The target was a putative alkylmercury lyase from Actinomycetota, possibly a single domain of it: MEITLLYFDGCPNWKVADQRLQLLAAEHRELTVIHQLVETPEQAIDVGFFGSPSLQLNGADLFAEPDSQVGLACRRYNTPDGYEGAPTLSQLRAALAVE

The starting design was a 67-residue minibinder: NEDEEWAFRQFYLVFRNILSQGLSRRELRRQARVFRYQYLTYVRRYRLTERVKREMREMVEELERLA

The two are predicted to dock like this:
Amino acid sequence: MEITLLYFDGCPNWKVADQRLQLLAAEHRELTVIHQLVETPEQAIDVGFFGSPSLQLNGADLFAEPDSQVGLACRRYNTPDGYEGAPTLSQLRAALAVE
Amino acid sequence: NEDEEWAFRQFYLVFRNILSQGLSRRELRRQARVFRYQYLTYVRRYRLTERVKREMREMVEELERLA
Repeated sequence: MEITLLYFDGCPNWKVADQRLQLLAAEHRELTVIHQLVETPEQAIDVGFFGSPSLQLNGADLFAEPDSQVGLACRRYNTPDGYEGAPTLSQLRAALAVE
Repeated sequence: NEDEEWAFRQFYLVFRNILSQGLSRRELRRQARVFRYQYLTYVRRYRLTERVKREMREMVEELERLA
């Protein structure tokens, strides 16, 4: 199962998501984490980038909502602790259907 | 409102991060251009007051002046 972590350098929140994904990959050998840098508005449109970080499985964003918009910005995630810059570990487990 | 608080906080965080990296002038110019595009993205995504938009634009202009 290949999970693509889409990000841009300026927003540091992707590092939190990456750390959590690496923990899951260490526990679940079927997970492979792919990093993909998004540098331009055109690239963001091409890949459906809803902000940094984004997580895609088979080209589909795991946390997409009906109002998700393409753009180069830090992405807001709604978590049990309020708005955060990355999904929680529990949200990642649920989205990836892993323990 | 929560939208403005989130947007401003994230924008300021990115601004501080760019300034902290000791970038060359050329790389700073590149980051300033991307930062202006990010500003436009936040304006599209969130209902921001004119005051908050002006404050965010001032950060963009500061990077542009430094480059």

The site on the target consisted mostly of loops, around Phe8 to Asn13, Glu39 to Pro41, Phe50, Gln69 to Arg76, and Tyr83 to Gly85. The binder met it with two helices. Helix 1 ran from the target's Tyr83 and Arg76 past Cys74 to Gly10, while helix 2 lay along the target's Gln69 to Cys74 stretch and reached Phe8 and Pro41.

All structures and outcomes here were computed, and none was confirmed by experiment. Each step applied its edits to the reference, meaning the leading design at that point, and was judged against it.

## Step 1: E2D/Q10D/R45K

E2D/Q10D/R45K left the binder about as likely to bind, by the model, and was not kept. Asp2 lost the contact Glu2 had made with target Tyr83. Asp10 stayed against target Cys74 but gave up Gln10's hydrogen bond to target Asn13. Lys45 only grazed target Gln69, whereas Arg45 had hydrogen-bonded to the backbone there and at Phe50.

A new salt bridge from binder Arg30 to target Asp9 may have offset these losses, although binder Glu27 also came close to that like-charged aspartate.

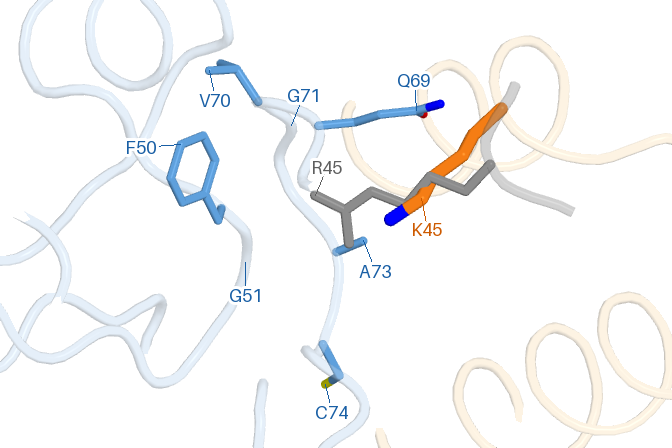
R45K, with the old side chain in gray, the new one in orange, and target residues including Phe50 and Gln69 in blue. These views use one predicted model apiece and draw its polar contacts as dashes; some don't hold up in repeat predictions, and the text doesn't count them.

## Step 2: Q10F/R30H/V34K

With Q10F/R30H/V34K, the model found binding far less likely and could not place the binder reliably. Binder Arg30 and Val34 had only skimmed target Glu39, while Gln10 had engaged target Asn13 and Cys74. A bulky phenyl ring may not fit that polar spot, though the other edits could share the blame.

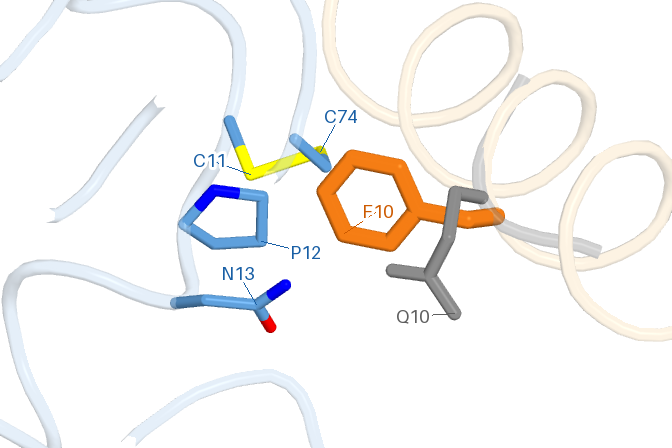
Q10F laid onto the reference pose, near target Cys11, Pro12, Asn13 and Cys74.

## Step 3: L13P/R44K/Y46H

L13P/R44K/Y46H made binding far less likely in the prediction, leaving no dependable pose. Binder Tyr46 had rested on target Arg76, Arg44 had brushed target Gln69 and Val70, and Leu13 had no lasting contact. Proline lacks the backbone NH that a helix needs, so distortion of helix 1 is a plausible cause.

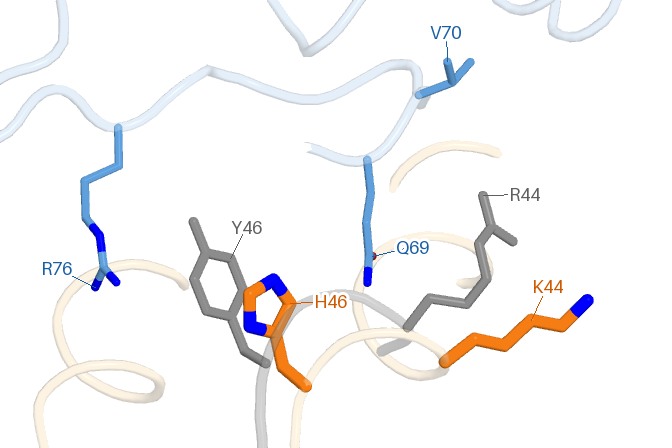
R44K and Y46H laid onto the reference pose, with target Gln69, Val70 and Arg76.

## Step 4: L13N/Y42H

The model rated L13N/Y42H less likely to bind. Binder position 13 still had no consistent partner. His42 kept Tyr42's contact with target Ala73 but lost its hydrogen bond to the Cys74 backbone, probably because the shorter side chain could not reach. Binder Trp6 also came away from target Tyr83, Glu84 and Gly85.

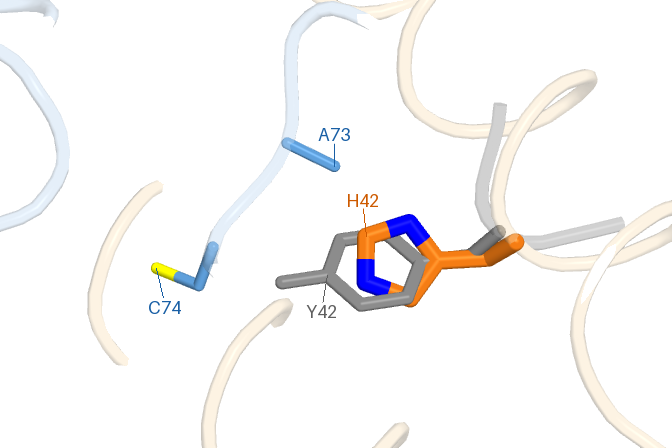
Y42H beside target Ala73 and Cys74.

## Step 5: D3E/Y42F

D3E/Y42F was also less likely to bind, by the model. Glu3 preserved the salt bridge from Asp3 to target Arg76. Phe42 lay against target Ala73 and Cys74 but had no hydroxyl for the backbone hydrogen bond, which makes that missing group the likelier culprit. Elsewhere, binder Trp6 traded target Gly85 for Arg75, and binder Gln38 left target Leu72.

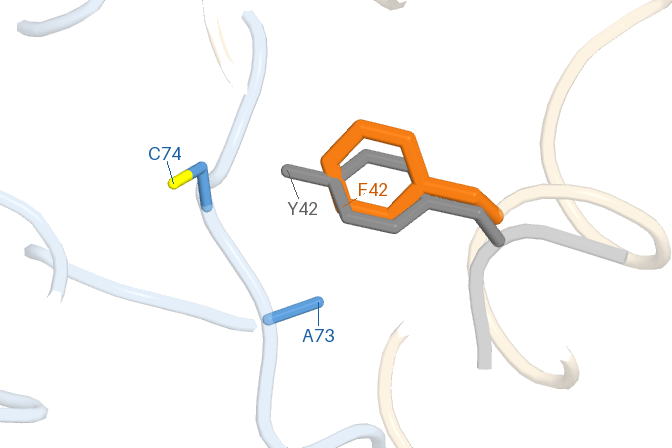
Y42F beside target Ala73 and Cys74.

## Step 6: Y37R/Q38A

Y37R/Q38A lowered the modelled likelihood of binding. Binder Tyr37 had covered target Pro41 and Leu72; Arg37 kept only the proline and added a salt bridge to target Glu42. Ala38 retained Gln38's contact with target Phe8 but lost Leu72. An exposed salt bridge may have been poor compensation for uncovering a hydrophobic patch.

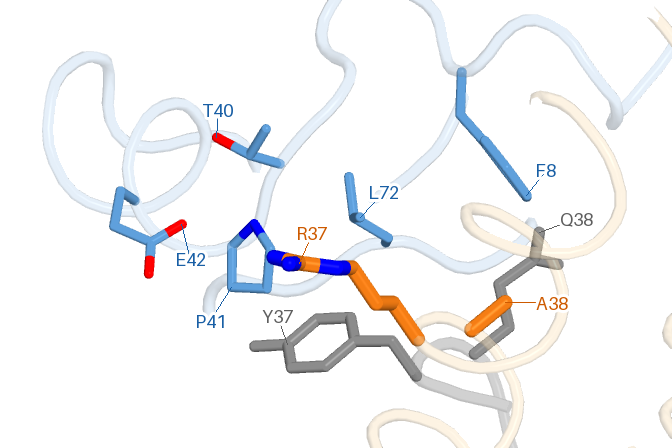
Y37R and Q38A with target Phe8, Pro41, Glu42 and Leu72.

## Step 7: Y37W/R45P

Y37W/R45P made no real difference to the predicted chance of binding, so the reference stood. Trp37 held target Pro41 but not Leu72, and Pro45 made none of Arg45's backbone hydrogen bonds. Binder Gln38 and Thr41 also lost contacts along target Gly71 to Ala73.

Meanwhile, binder Asn17 and Gln31 gained hydrogen bonds to target Asp9, and Asn17 reached target Pro12. A shift toward this loop may have balanced the losses.

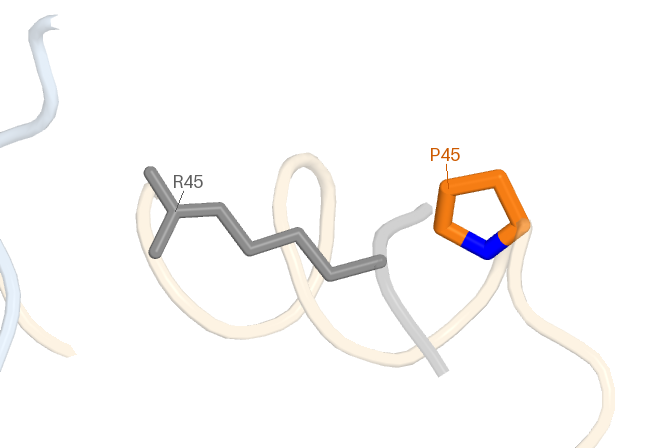
R45P with the old binder laid onto the new pose, where no target residue is near enough to be drawn.

## Step 8: W6D/Q38L/Y46D

After W6D/Q38L/Y46D, the binder was far less likely to bind, by the model, and had no trustworthy placement. Binder Trp6 had spanned target Arg76 and Tyr83 to Gly85, with Tyr46 also against Arg76. Aspartate complements arginine's charge but cannot supply a ring's broad surface, which probably mattered more. The part played by Leu38, replacing Gln38 beside target Phe8 and Leu72, could not be separated.

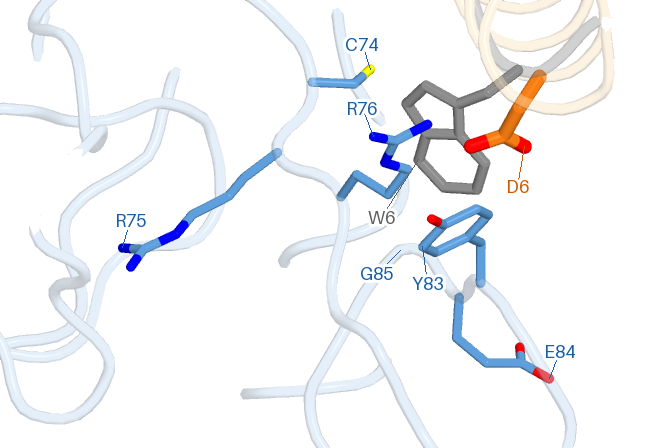
W6D laid onto the reference pose, among target Arg76, Tyr83, Glu84 and Gly85.

## Step 9: E4D/Q21R/E27K

E4D/Q21R/E27K was far more likely to bind, by the model, and became the reference. Binder Gln21 had lacked a regular partner, but Arg21 formed a salt bridge with target Asp9. Binder Val14 gained contact with target Phe8, and Gln38 hydrogen-bonded to the target's Leu72 backbone.

Binder positions 4 and 27 made no persistent contact before or after. Still, Glu27 had approached target Asp9 in step 1, so lysine may have relieved some repulsion. No edit was tested alone.

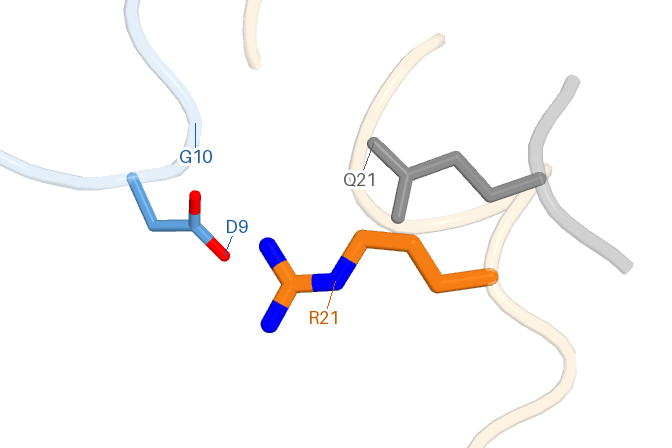
Q21R next to target Asp9 and Gly10.

## Step 10: E2V/Q38H

The prediction for E2V/Q38H was a lower likelihood of binding. His38 reproduced Gln38's contacts with target Phe8 and Leu72, including the backbone hydrogen bond, and binder Asn17 settled against target Gly10. Val2 largely lost Glu2's contact with target Tyr83. Since Asp2 had lost it in step 1 without a net cost, the contacts do not fully explain the decline.

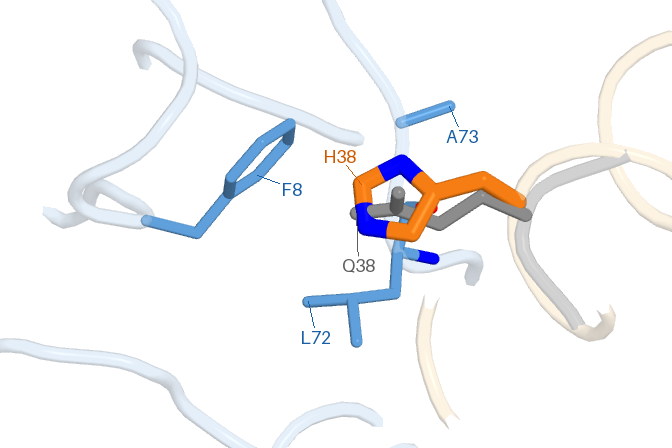
Q38H with target Phe8, Leu72 and Ala73.

## Step 11: D3T/Q10R/Q38M

D3T/Q10R/Q38M came out far less likely to bind, and the model settled on no clear pose. Thr3 lacked the charge behind Asp3's salt bridge to target Arg76. Arg10 put a long, positive side chain where Gln10 had met target Asn13 and Cys74, and Met38 replaced the residue bonded to the target's Leu72 backbone. Any of these could have contributed.

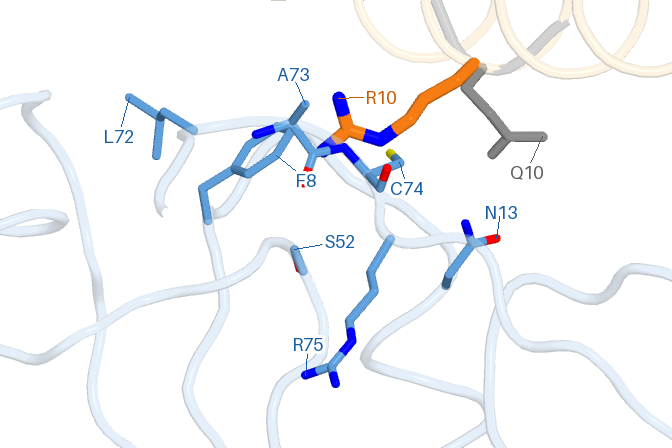
Q10R laid onto the reference pose, near target Asn13, Cys74 and Arg75.

## Step 12: V34H/R45M

By the model, V34H/R45M was far less likely to bind. His34 leaned on target Thr40 and Pro41, whereas Val34 had lightly touched Glu39 and Leu72. Met45 lay against target Gln69 without Arg45's backbone hydrogen bonds, and binder Gln38 lost its bond to target Leu72. Arg45 had been replaced without net harm before, so the larger residue at 34 may also have unsettled helix 2.

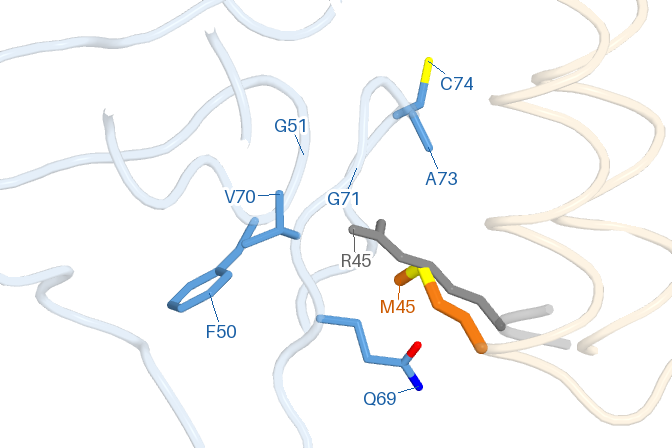
R45M with target Phe50, Gln69 and neighboring loop residues.

## Step 13: V14T/R21Q

V14T/R21Q made the binder more likely to bind, by the model, and was carried forward as the reference. Thr14, similar in shape to valine but more polar, kept the contact with target Phe8. The restored Gln21 hydrogen-bonded to target Asp9 in place of the salt bridge, and binder Asn17 added contact with target Gly10.

Arg21 was therefore dispensable here, which hints that the retained E4D or E27K had contributed in step 9.

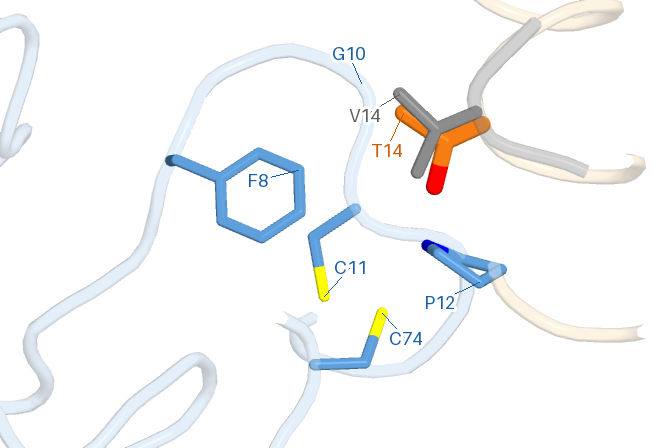
V14T with target Phe8, Gly10, Cys11 and Pro12.

## Step 14: N17L/Y42M

N17L/Y42M sharply reduced the computed likelihood of binding. Leu17 touched target Gly10 and Pro12 but could not make Asn17's hydrogen bond to the Gly10 backbone. Met42 kept target Ala73 while losing the bond to the Cys74 backbone, and binder Thr14 left target Phe8. Nonpolar contact apparently could not stand in for polar groups matched to the exposed backbone.

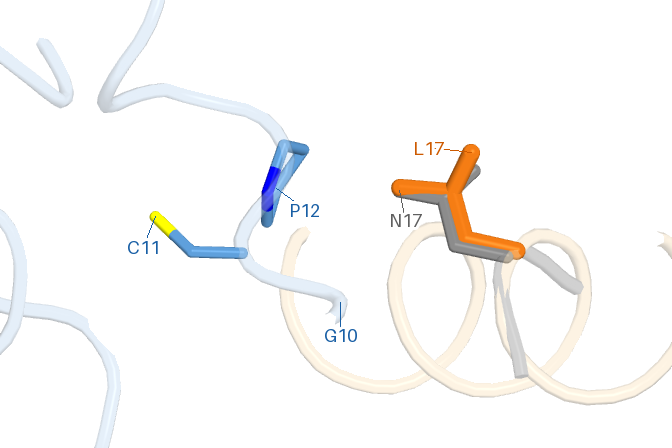
N17L beside target Gly10, Cys11 and Pro12.

## Step 15: Y37R/R45Q

For Y37R/R45Q, the model judged binding far less likely. Arg37 again exchanged target Leu72 for a salt bridge to Glu42, and Gln45 touched target Gln69 without Arg45's hydrogen bonds. Helix 1 loosened too, as binder Leu13, Asn17 and Gln21 lost their respective links to target Pro12, Gly10 and Asp9. This suggests that edits on one helix altered how the other sat.

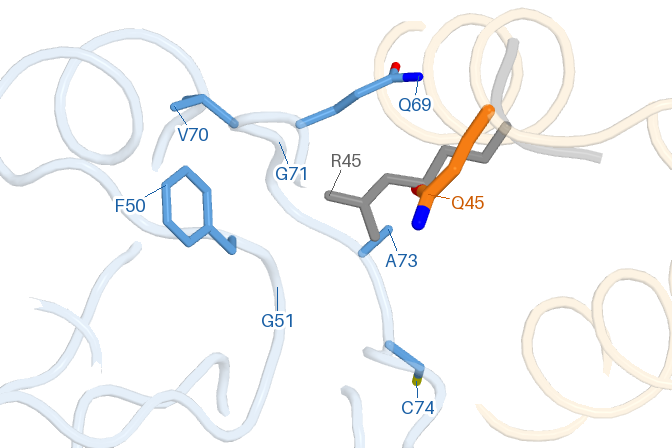
R45Q with target Phe50, Gln69 and the adjoining loop.

## Step 16: E2K/L13F/Y37E

E2K/L13F/Y37E left the design far less likely to bind in the model. Lys2 still reached target Tyr83, but Phe13 lost Leu13's contact with target Pro12. Glu37 kept target Pro41 and lost Leu72, bringing a negative charge to an area that already held target Glu39 and Glu42. Binder Thr14 moved from target Phe8 to Gly10, taking over the backbone bond from Asn17. Repulsion and a displaced helix 1 are both plausible causes.

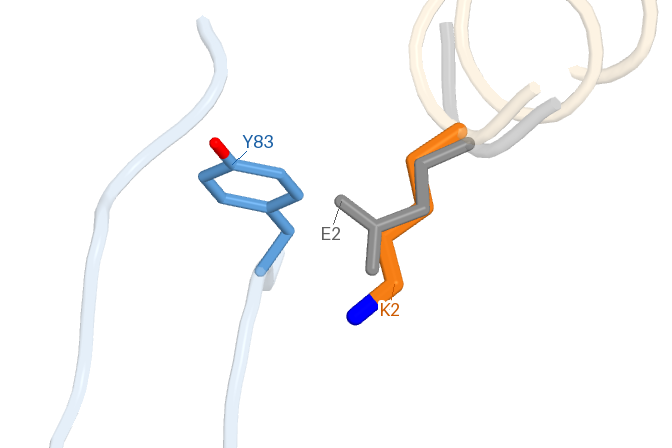
E2K beside target Tyr83.

## Step 17: D3E/Q10R/N17D

The model found D3E/Q10R/N17D far less likely to bind and gave it no credible pose. Glu3 had maintained the salt bridge to target Arg76 in step 5, so suspicion falls more on the other edits. Arg10 may have crowded target Asn13 and Cys74. Asp17 lacked the amide NH2 that Asn17 presumably donated to the target's Gly10 backbone.

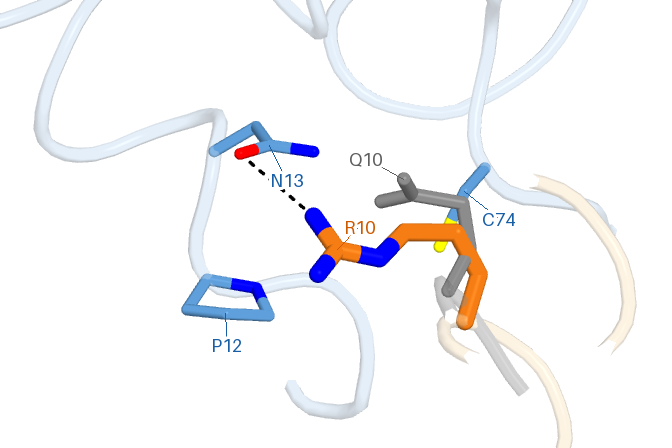
Q10R with target Pro12, Asn13 and Cys74.

## Step 18: V34I/Q38G

V34I/Q38G raised the likelihood of binding, by the model, and became the reference. Ile34 made firm contact with target Glu39, which Val34 had only skimmed. Gly38 gave up most of Gln38's contact with target Phe8 and Leu72, while binder Thr41 gained a hydrogen bond to the Leu72 backbone.

Removing the side chain may have let helix 2 sit closer, though neither edit was isolated. On helix 1, Thr14 moved from target Phe8 to Gly10, and Leu13 and Asn17 lost some packing.

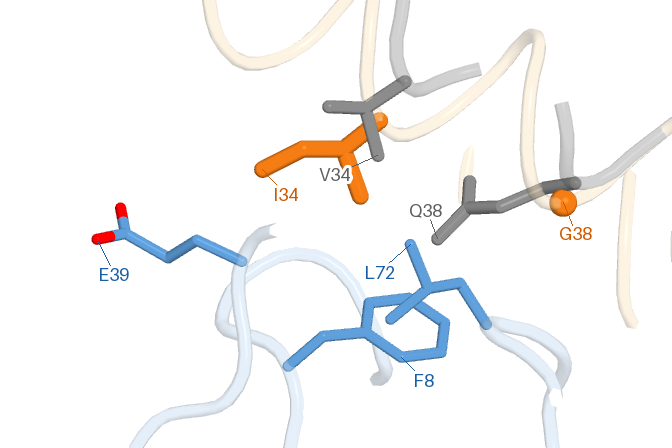
V34I and Q38G with target Phe8, Glu39 and Leu72.

## Step 19: I18F/R45E

With I18F/R45E, predicted binding became less likely, and the edits were dropped. Phe18 touched target Gly10, as Ile18 had. Glu45 could not donate Arg45's hydrogen bonds to the target's Phe50 and Gln69 backbone, and its charge may have been unwelcome near those carbonyls. Helix 1 regained contacts with target Phe8, Gly10 and Pro12, although binder Thr14 left Gly10.

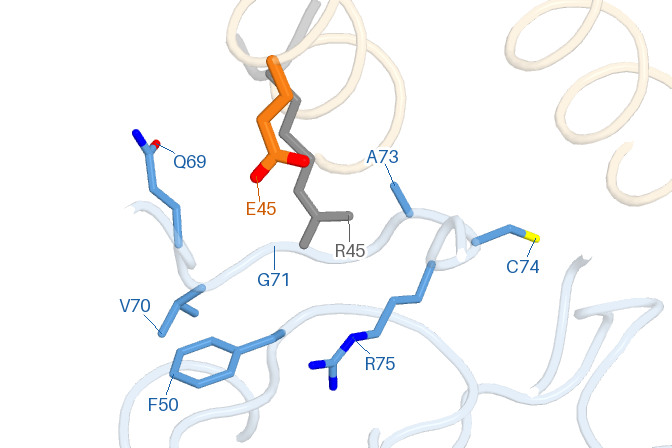
R45E with target Phe50, Gln69 and nearby loop residues.

## The final design

The best design came from step 18 and carried E4D/V14T/E27K/V34I/Q38G: NEDDEWAFRQFYLTFRNILSQGLSRRKLRRQARIFRYGYLTYVRRYRLTERVKREMREMVEELERLA

By the model, it was far more likely to bind than the starting design, and its interface was predicted with confidence. That interface also included a salt bridge from binder Arg30 to target Glu39 and a hydrogen bond from binder Arg44 to the target's Val70 backbone.

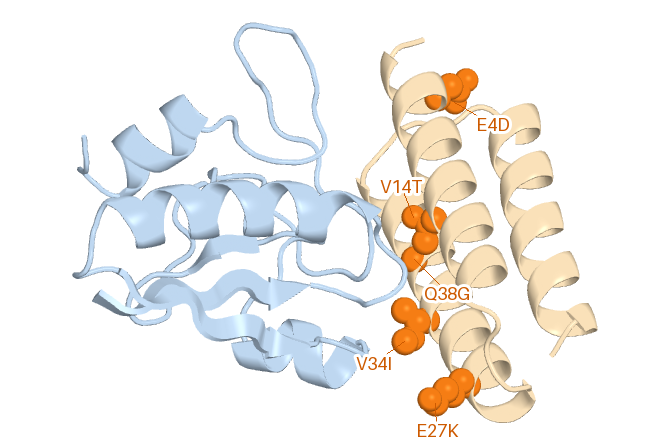
The final complex, with the target in pale blue, the binder in pale orange, and side chains that differ from the start as orange spheres.

## What the target wanted

Every step combined edits, so these preferences are inferences. Above all, the predictions favored polar side chains that reached the target's loop backbone: binder Tyr42 to Cys74, Asn17 to Gly10, and Thr41 to Leu72. Every variant replacing Tyr42 or Asn17 fared worse. Binder Arg45 served a similar role at target Phe50 and Gln69, but was replaceable when other contacts appeared.

Around target Arg76, the predictions favored an acid at binder position 3 together with the rings of Trp6 and Tyr46. They also favored an aromatic residue at 37 over target Pro41, a modest polar residue at 10, threonine at 14, and isoleucine at 34 paired with glycine at 38. Lysine at 27, near the target's acidic Asp9, accompanied the largest gain.

The predictions argued against phenylalanine or arginine at binder position 10, a charge at 37, proline in the middle of helix 1, and trading aromatic surface or backbone hydrogen bonds for exposed salt bridges.